# Reading an antibody interface on obscurin-like protein 1

Let us begin with the surface the antibody covered, on an Ig-like domain of human obscurin-like protein 1. Acidic side chains lay along its loops and a short helix, while the neighbouring strands offered a hydrophobic patch edged by arginine. The binder was an antibody Fv, and a script chose its substitutions. All structures and binding effects described here were computed, and none was measured.

Target: PRLRFTRPLQDVEGREHGIAVLECKVPNSRIPTAWFREDQRLLPCRKYEQIEEGTVRRLIIHRLKADDDGIYLCEMRGRVRTVANVT

Starting design: VH: EVQLVQSGAEVKKPGSSVKVSCKASGGNFVMHFMSWVRQAPGQGLEWMGGIILVKDLINYAQKFQGRVTITADESTSTAYMELSSLRSEDTAVYYCARLPYPGSTLPASWGQGTLVTVSS VL: NFMLTQPHSVSESPGKTVTISCTRSSGSIDSKYLYWYQQRPGSAPTTVIYRGSRRPSGVPDRFSGSIDSSSNSASLTISGLKTEDEADYYCQSFDDSLNTVVFGGGTKLTVL

Structure prediction before any mutation:
């Protein structure tokens, strides 16, 4: 049995000054996840709100700017990953 | 900053194969678009193909389809390019590069190049 | 699938300004996927402009990039030319339909 996301990330569009919400699901609620933007590990903060609700893993990107477009990644157990574009 | 270091120069006979390595340091290797670009003497840059591990994406330029194989090893942060059925026209400097792709906001990084000479 | 066309060579005197063009043959030129590289003789390329107009750290502000939608072209402008700027310059874009990289043919800049 291979570890995989039960629901992978999907690309999202955002508006300047708005928010972007990236969401995926892990196989069980005990699996921790980490979030990255390209080369940068994202730590929870006002800009990058990270939510765990049951099996749901969510990244909320606040106060969107043009520079927030890019590739975001959610990783579980350091090896299983899903990615999406924010535009 | 991403740094890319390539394997050394090679001299090959026609009909053989060459495999060039490229070790990356810095950045997030699985998200890199690791590309191979060659440059024949006095000529311009020619993209051969590239790989993005996190997307399970490998793509080749049509000209090299069937002769080139690009792979990458996450555990060593190393990309590889193997070119088979070598001809004298394949004499070139082969660069690895972390190239931008749609969605990426980072500038390219280039390896130092690997000279491959094909002669009888 | 498209081509990026650059002049084969350009030349200009130290202290002056030169502009190198990069024209896309089909489809609209997109600043998000437009890059410029400098290659000095015997060396690997280095990035001087990314995403149309941005400069990496360490690239002098006398290098600038721009897009002209009406001519479907990008331009690399180098002001205050120095002899060290003598190099080959390549533009690069991405072909979304083929998921492939496209380079321009390159421009040899001579500083006289």
């Amino acid at each position: 049995p291979r570890l995989r996301f039960t629901r992978p990330l999907q690309d999202v569009e955002g508006r300047e000054h708005g928010i972007a919400v990236l969401e995926c699901k892990v196989p069980n609620s005990r699996i921790p996840t980490a979030w990255f933007r390209e080369d940068q590990r994202l730590l929870p903060c006002r800009k990058y709100e990270q939510i765990e609700e049951g099996t749901v893993r969510r990244l909320i990107i606040h106060r969107l700017k043009a520079d927030d477009d890019g590739i975001y990644l959610c990783e579980m157990r350091g090896r299983v990953r899903t990615v999406a574009n924010v535009t | 900053e991403v740094q890319l270091v390539q394997s050394g120069a090679e001299v090959k006979k026609p009909g053989s194969s060459v495999k060039v390595s490229c070790k990356a340091s810095g950045g997030n290797f699985v998200m890199h678009f690791m590309s191979w670009v060659r440059q024949a003497p006095g000529q311009g840059l020619e993209w051969m193909g590239g790989i993005i591990l996190v997307k399970d994406l490998i793509n080749y330029a049509q000209k090299f389809q069937g002769r080139v194989t690009i792979t990458a090893d996450e555990s060593t942060s190393t990309a590889y390019m193997e070119l088979s059925s070598l001809r004298s026209e394949d004499t070139a400097v082969y660069y690895c590069a972390r190239l931008p792709y749609p969605g990426s906001t980072l500038p390219a990084s280039w390896g130092q190049g690997t000279l491959v000479t094909v002669s009888s | 699938n498209f081509m990026l066309t650059q002049p084969h060579s350009v030349s200009e005197s130290p202290g002056k300004t030169v502009t190198i063009s990069c024209t896309r043959s089909s489809g609209s030129i997109d600043s998000k996927y437009l890059y410029w590289y400098q290659q000095r003789p015997g060396s690997a390329p280095t990035t001087v402009i990314y995403r149309g107009s941005r400069r990496p750290s360490g690239v002098p502000d006398r290098f600038s990039g721009s897009i002209d939608s009406s001519s479907n072209s990008a331009s690399l402008t180098i002001s205050g030319l120095k002899t060290e700027d003598e190099a080959d310059y390549y533009c690069q874009s991405f072909d979304d339909s083929l998921n492939t990289v496209v380079f321009g043919g390159g421009t040899k800049l001579t500083v006289l």

Numbering ran sequentially along each chain, without an antibody scheme. Binder residues are marked VH or VL, and unmarked residues are the target's.

At the start, VH M31, VH V54 and VH Y101 covered the patch formed by I71, L73 and V83. VH T105 hydrogen-bonded to E38. Salt bridges joined VH R98 to D39, VH E74 to R81, VL R54 to D67, and both VL K32 and VL R51 to D69. Each trial was built on the best design so far, the reference, and compared with it.

## The heavy-chain loops around D69 and I71

Trial 1 made VH G103N in CDR-H3, and the substitution was predicted to be neutral. The glycine had only grazed E38 and the stretch from D69 to I71, whereas the asparagine rested against G70. Hydrogen bonds also appeared from VH H32 to D39 and from the VH L106 backbone to E38, yet the starting design remained the reference.

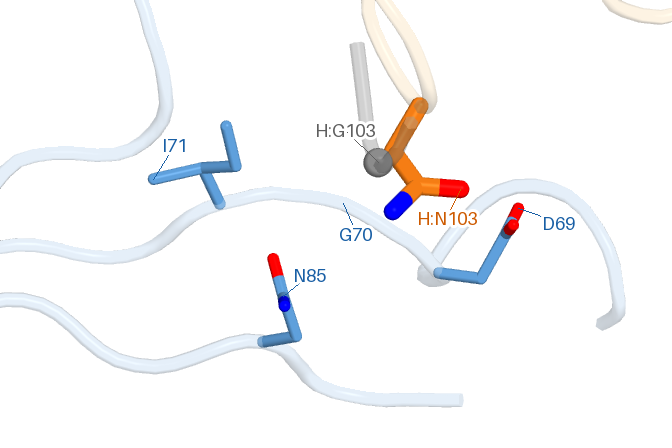
VH G103N is shown with the old residue in gray, the new one in orange, and target D69, G70, I71 and N85 in blue. Here and below, any dashes link polar atoms that lie close in one sampled model; the text follows the consensus of the predictions, so the two can differ.

Trial 2 combined VH I52L, VH K55L, VH G103N and VL T100I, and the modelled interaction got stronger. In CDR-H2, VH L55 settled onto I71 where the lysine had skimmed V83 and N85, and VH L52 came just within reach of I71. Leucine plausibly suited that hydrophobic surface. This time VH N103 lay against D69 and hydrogen-bonded to it, adding a backbone hydrogen bond to R37. VL position 100 stayed clear of the target. No substitution could be credited alone, and all four were carried forward.

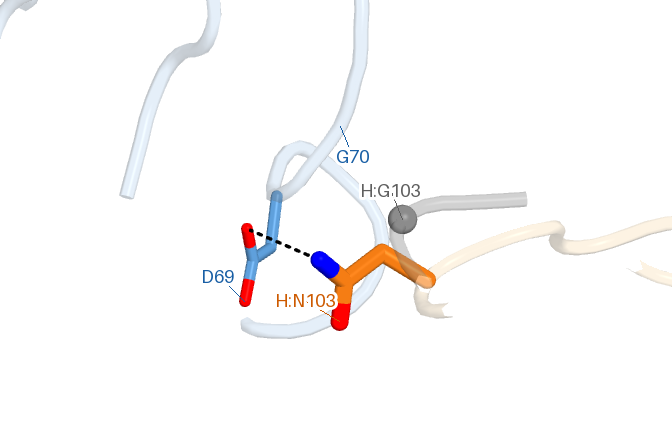
VH G103N is shown beside target D69 and G70, with the old binder laid onto the new pose.

## CDR-H3 along R37, E38 and D39

In trial 3, VH L106P was predicted to impair binding severely. The leucine had rested across E38 and D39, and with proline the antibody could not be placed reliably. Proline restricts the backbone and removes its amide hydrogen, so it may have distorted the loop as well as removing the leucine's packing.

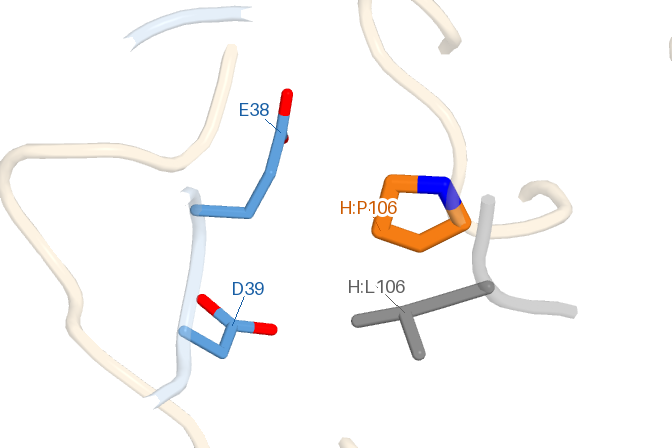
VH L106P is shown with target E38 and D39.

Trial 4, with VH H32W, VH R98V, VH L106Y and VL R54Y, scored far below the reference. It removed the arginines paired with D39 and D67, and put bulky rings at positions that had bordered D39. Lost charge pairing and crowding were both plausible causes, but there was no trustworthy structure in which to examine them.

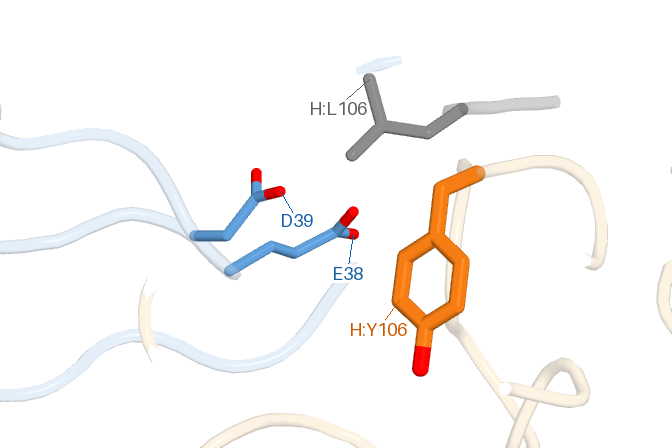
VH L106Y appears alongside target E38 and D39.

VH T105R, in trial 5, left the modelled interaction about as strong as before and was not kept. Arginine preserved the backbone hydrogen bond to E38 and the packing against D67. It traded threonine's other hydrogen bond to E38 for one to Q40, and brought positive charge close to R37. These gains and costs may have cancelled.

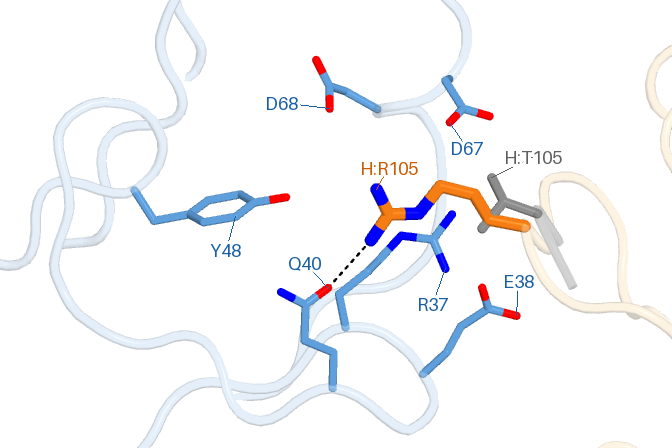
VH T105R is shown among target R37, E38, Q40 and D67.

Trial 6 introduced VH N103D, which scored level with the reference and was set aside. Aspartate kept the backbone bond to R37 and lay against D69 and G70, but it lost the hydrogen bond to D69 and put like charges together. That this was tolerated suggested the side-chain bond was dispensable.

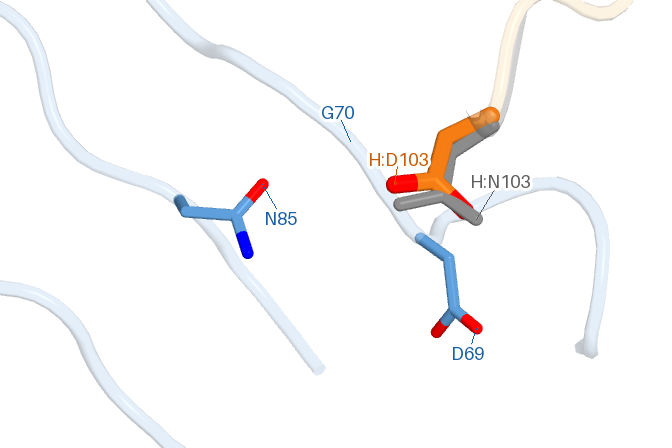
VH N103D is shown near target D69, G70 and N85.

## Loop positions behind the contact surface

In trial 7, VL S31G was predicted to improve binding, and it entered the reference. Neither serine nor glycine at this CDR-L1 position touched the target consistently, so the contacts did not explain the gain. Glycine permits unusual backbone angles and might have eased the loop's shape.

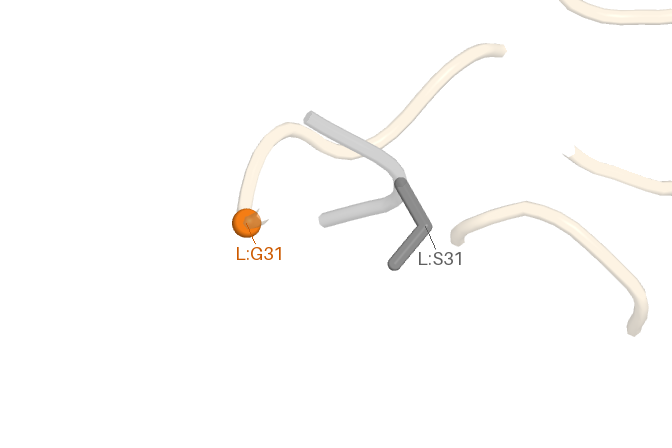
VL S31G is shown with the old binder laid onto the new pose and no target residue close enough to draw.

Trial 8 made VH A108G, which was computed to be strongly unfavorable. This CDR-H3 position stood off the target before and after. Elsewhere, VH L55 left I71 and VH T105 left D67, although VL K32 gained a salt bridge to D69. The alanine may have helped hold the loop in shape, a job for which flexible glycine is poorly suited.

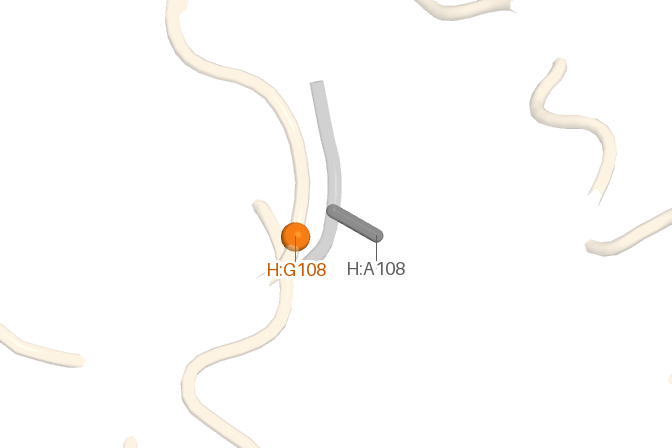
VH A108G is shown, with no target residue near enough to include.

With VH L53P in trial 9, the modelled interaction got weaker. Neither residue engaged the target directly, but the neighbouring VH V54 lost its hold on V83. Proline perhaps bent CDR-H2 away from the hydrophobic strands, at a cost that new contacts elsewhere did not repay.

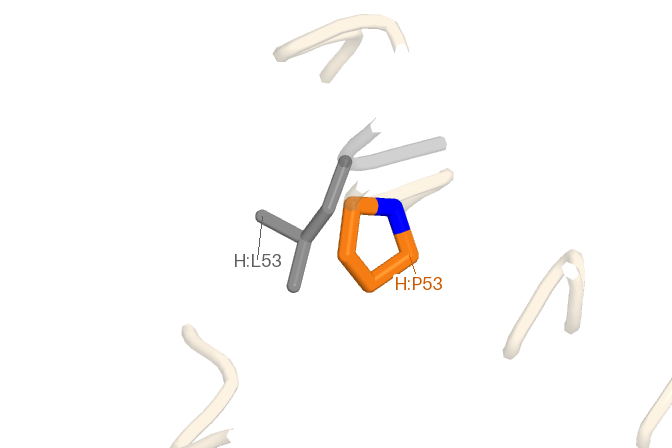
VH L53P is shown without target residues, none being close enough to draw.

## The acidic surface at D67, D69 and E38

Trial 10 made VL R54L in CDR-L2 and was predicted to be deleterious. Arginine had formed a salt bridge with D67, while leucine found no lasting partner. VH Y101 and VH T105 also lost their packing against I71 and D67, respectively. A shorter, uncharged side chain presumably had little to offer this helical aspartate.

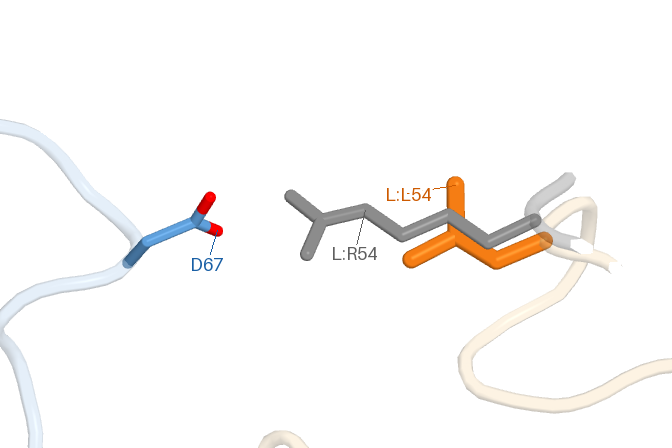
VL R54L is shown with target D67.

The reversion VH N103G, trial 11, scored below the reference. Glycine retained the backbone bond to R37 but gave up both packing and hydrogen bonding with D69. Recall that glycine and asparagine had scored alike in trial 1. The value of this side chain apparently depended on the substitutions around it.

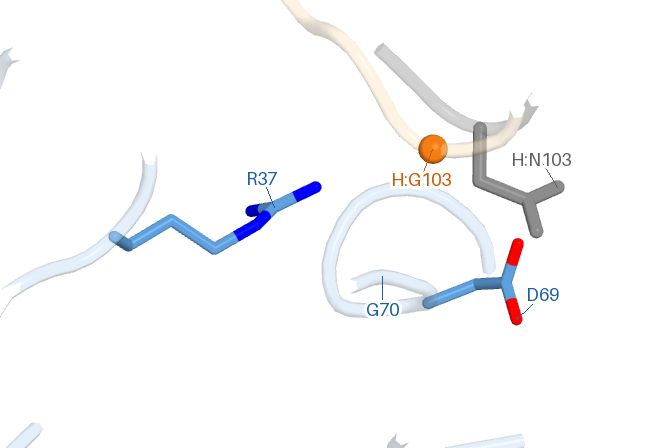
VH N103G appears beside target R37, D69 and G70.

Trial 12 brought together VH L55R, VH N103G, VH T105R and VL R54K, and was predicted to impair binding greatly. VH R55 left I71 for V83, N85 and a salt bridge with D11. VH G103 lost D69, VH R105 sat near the like-charged R37, and VL K54 maintained the bridge to D67. The blame could not be divided, but even added salt bridges from VL K32 and VL R51 to D69 did not rescue the combination.

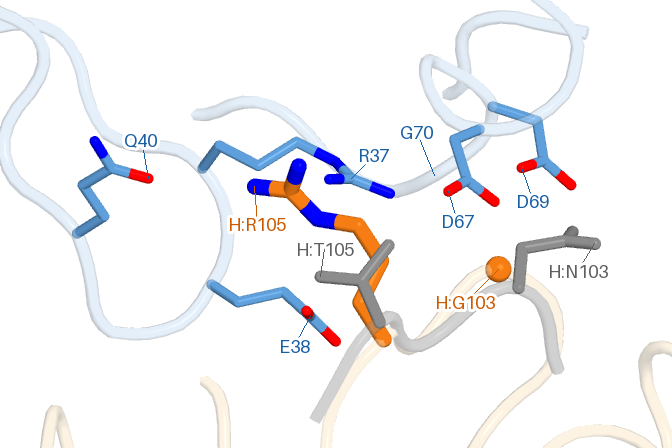
VH T105R and VH N103G are shown with target R37, E38, Q40, D67, D69 and G70.

In trial 13, VH S104K scored far below the reference. Serine had hydrogen-bonded to E38, and the lysine variant yielded no dependable binding geometry. You might have expected lysine to suit a glutamate, but this part of the loop may have had room only for a small side chain.

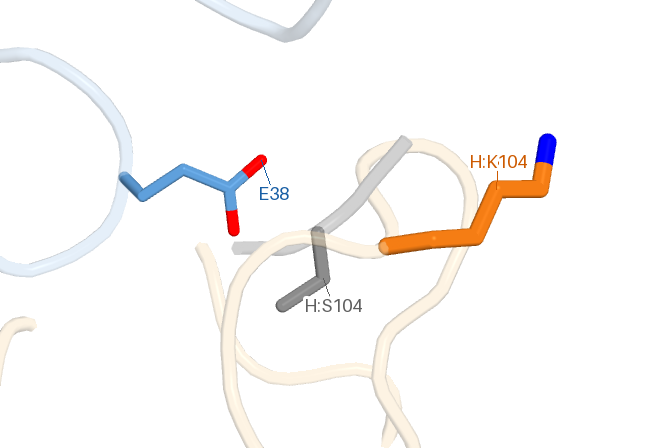
VH S104K is shown next to target E38.

Trial 14 combined VH N103L, VH L106K, VL L34V and VL D96I, a set computed to be highly unfavorable. The original heavy-chain residues had contacted R37, E38, D39 and D69, while the light-chain pair had made no persistent contact. The new complex was too uncertain to interpret, so disruption of CDR-H3 remained only a suspicion.

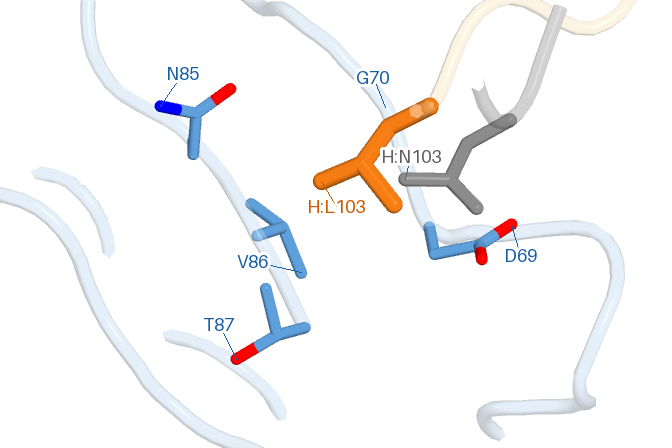
VH N103L is shown with target D69, G70 and N85.

## CDR-H1 and CDR-H3 where loops meet strands

VH H32S, in trial 15, was predicted to be beneficial and was carried forward. Histidine had only brushed D39, and serine made no stable contact. Nearby, VH N28 gained a hydrogen bond to the E38 backbone as VH M31 released E38, and framework residue VH E74 settled against R79. A smaller residue may have let CDR-H1 sit more comfortably. Both new contacts had also appeared in trial 10, however, so they did not guarantee a gain.

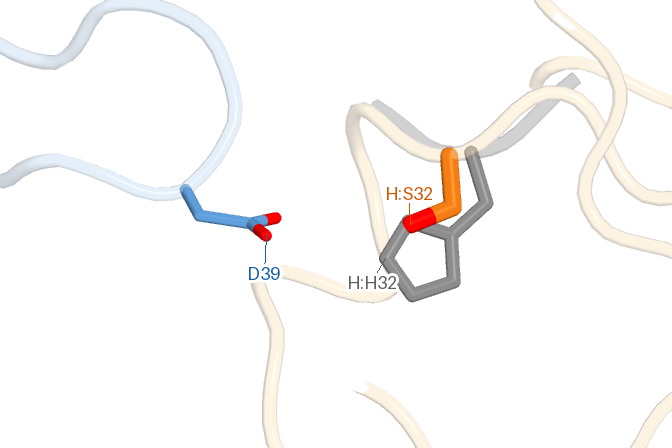
VH H32S is shown with target D39.

Trial 16 made VH N103Y, which was predicted to be neutral and left the reference unchanged. Tyrosine kept the backbone bond to R37 and lay across D69 and G70, without asparagine's hydrogen bond to D69. The position seemed to have room for a large ring.

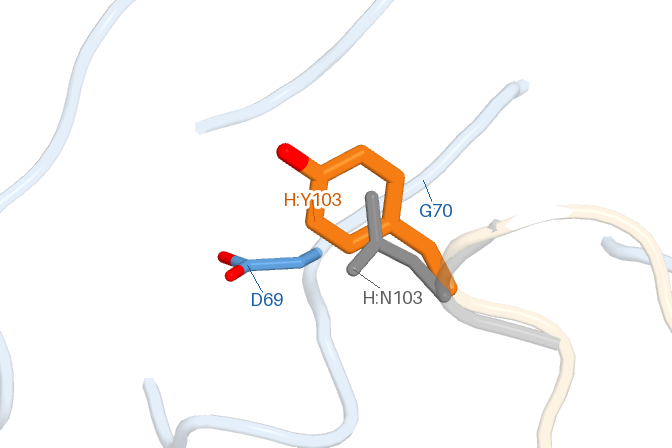
VH N103Y appears beside target D69 and G70.

In trial 17, VH V30I scored about the same as the reference and was not adopted. Valine had leaned on R81, and the longer isoleucine reached L73 as well, while VH L55 picked up V83. The extra hydrophobic contact brought no predicted advantage.

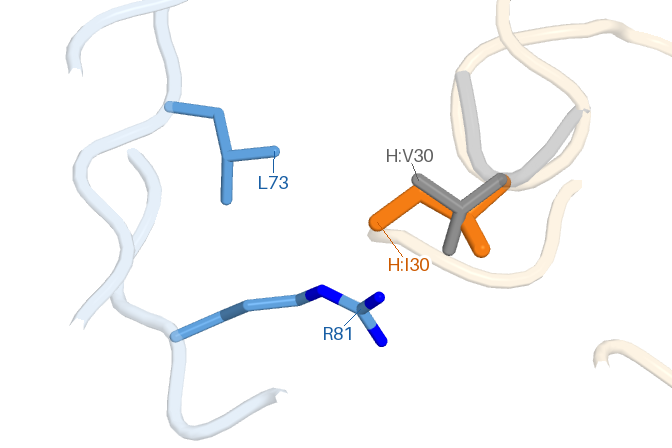
VH V30I is shown with target L73 and R81.

Trial 18 tested VH N103L alone, and the modelled interaction weakened. Like tyrosine, leucine kept the backbone bond to R37 and covered D69 and G70. Losing the D69 hydrogen bond could hardly be the whole explanation, since aspartate and tyrosine had lost it too. A wholly nonpolar side chain may have suited this acidic spot less well, and VL R51 also lost a salt bridge to D67.

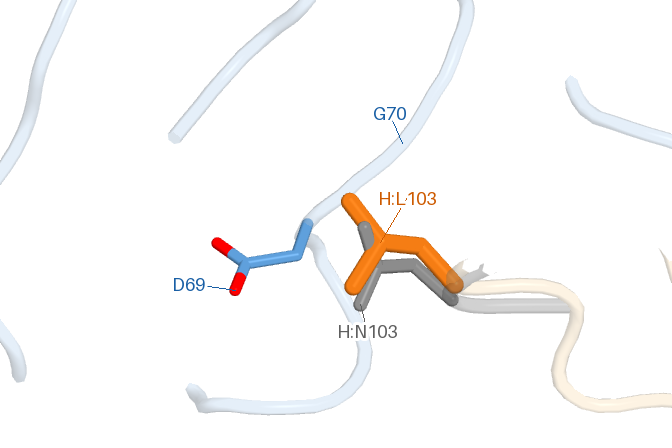
VH N103L is shown beside target D69 and G70.

VH N28M, in trial 19, was predicted to be strongly deleterious. Methionine reached F36 and L73 and retained the backbone bond to D39, but it gave up asparagine's hydrogen bond to the E38 backbone. VH E74 lost its salt bridge with R79, and VH Y101 left I71. New hydrophobic packing apparently could not replace the polar fit.

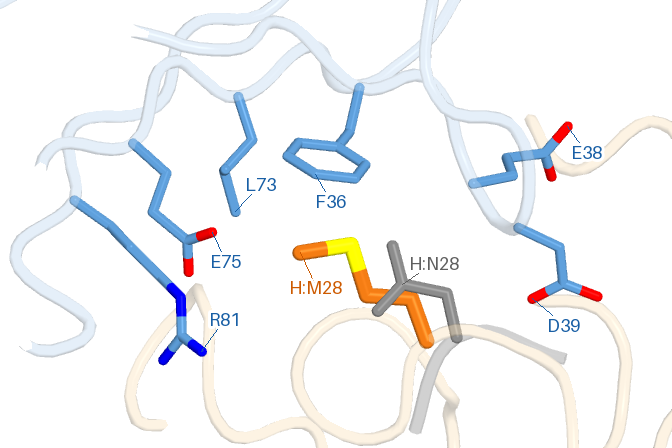
VH N28M is shown among target F36, E38, D39 and L73.

## The whole interface

The best design overall came from trial 15 and scored far above the start, with a confidently predicted interface. It carried VH H32S, VH I52L, VH K55L, VH G103N, VL S31G and VL T100I.

Final design: VH: EVQLVQSGAEVKKPGSSVKVSCKASGGNFVMSFMSWVRQAPGQGLEWMGGILLVLDLINYAQKFQGRVTITADESTSTAYMELSSLRSEDTAVYYCARLPYPNSTLPASWGQGTLVTVSS VL: NFMLTQPHSVSESPGKTVTISCTRSSGSIDGKYLYWYQQRPGSAPTTVIYRGSRRPSGVPDRFSGSIDSSSNSASLTISGLKTEDEADYYCQSFDDSLNIVVFGGGTKLTVL

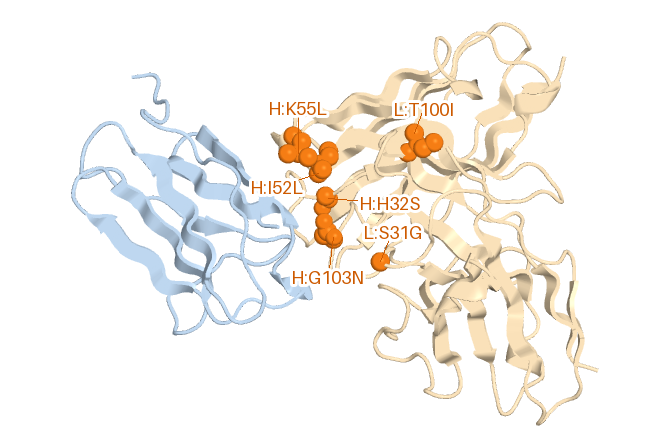
The final complex is shown with the target in pale blue, the binder in pale orange, and side chains that differ from the start as orange spheres.

So what did this target want? Along R37, E38 and D39, the predictions favored a close, largely polar fit: asparagine at VH 28, small serine at VH 104, and leucine at VH 106 for packing. VH 105 supplied a backbone hydrogen bond with either threonine or arginine. Beside D69, the later designs favored a side chain bearing a polar group at VH 103, where asparagine, aspartate and tyrosine all served.

Over F36, I71, L73 and V83, the favored design laid a hydrophobic cover of VH M31, VH V54, VH L55 and VH Y101. Opposite charges surrounded it, with VH R98 at D39, VL R51 and VL R54 at D67, and VH E74 at R79 and R81. Away from direct contact, the predictions preferred serine at VH 32 and glycine at VL 31.

The same predictions argued against proline at VH 53 or VH 106, glycine at VH 108, glycine or leucine at VH 103, and lysine at VH 104. They also disfavored trading the hydrogen bond of VH N28 or the charge of VL R54 for a hydrophobic side chain.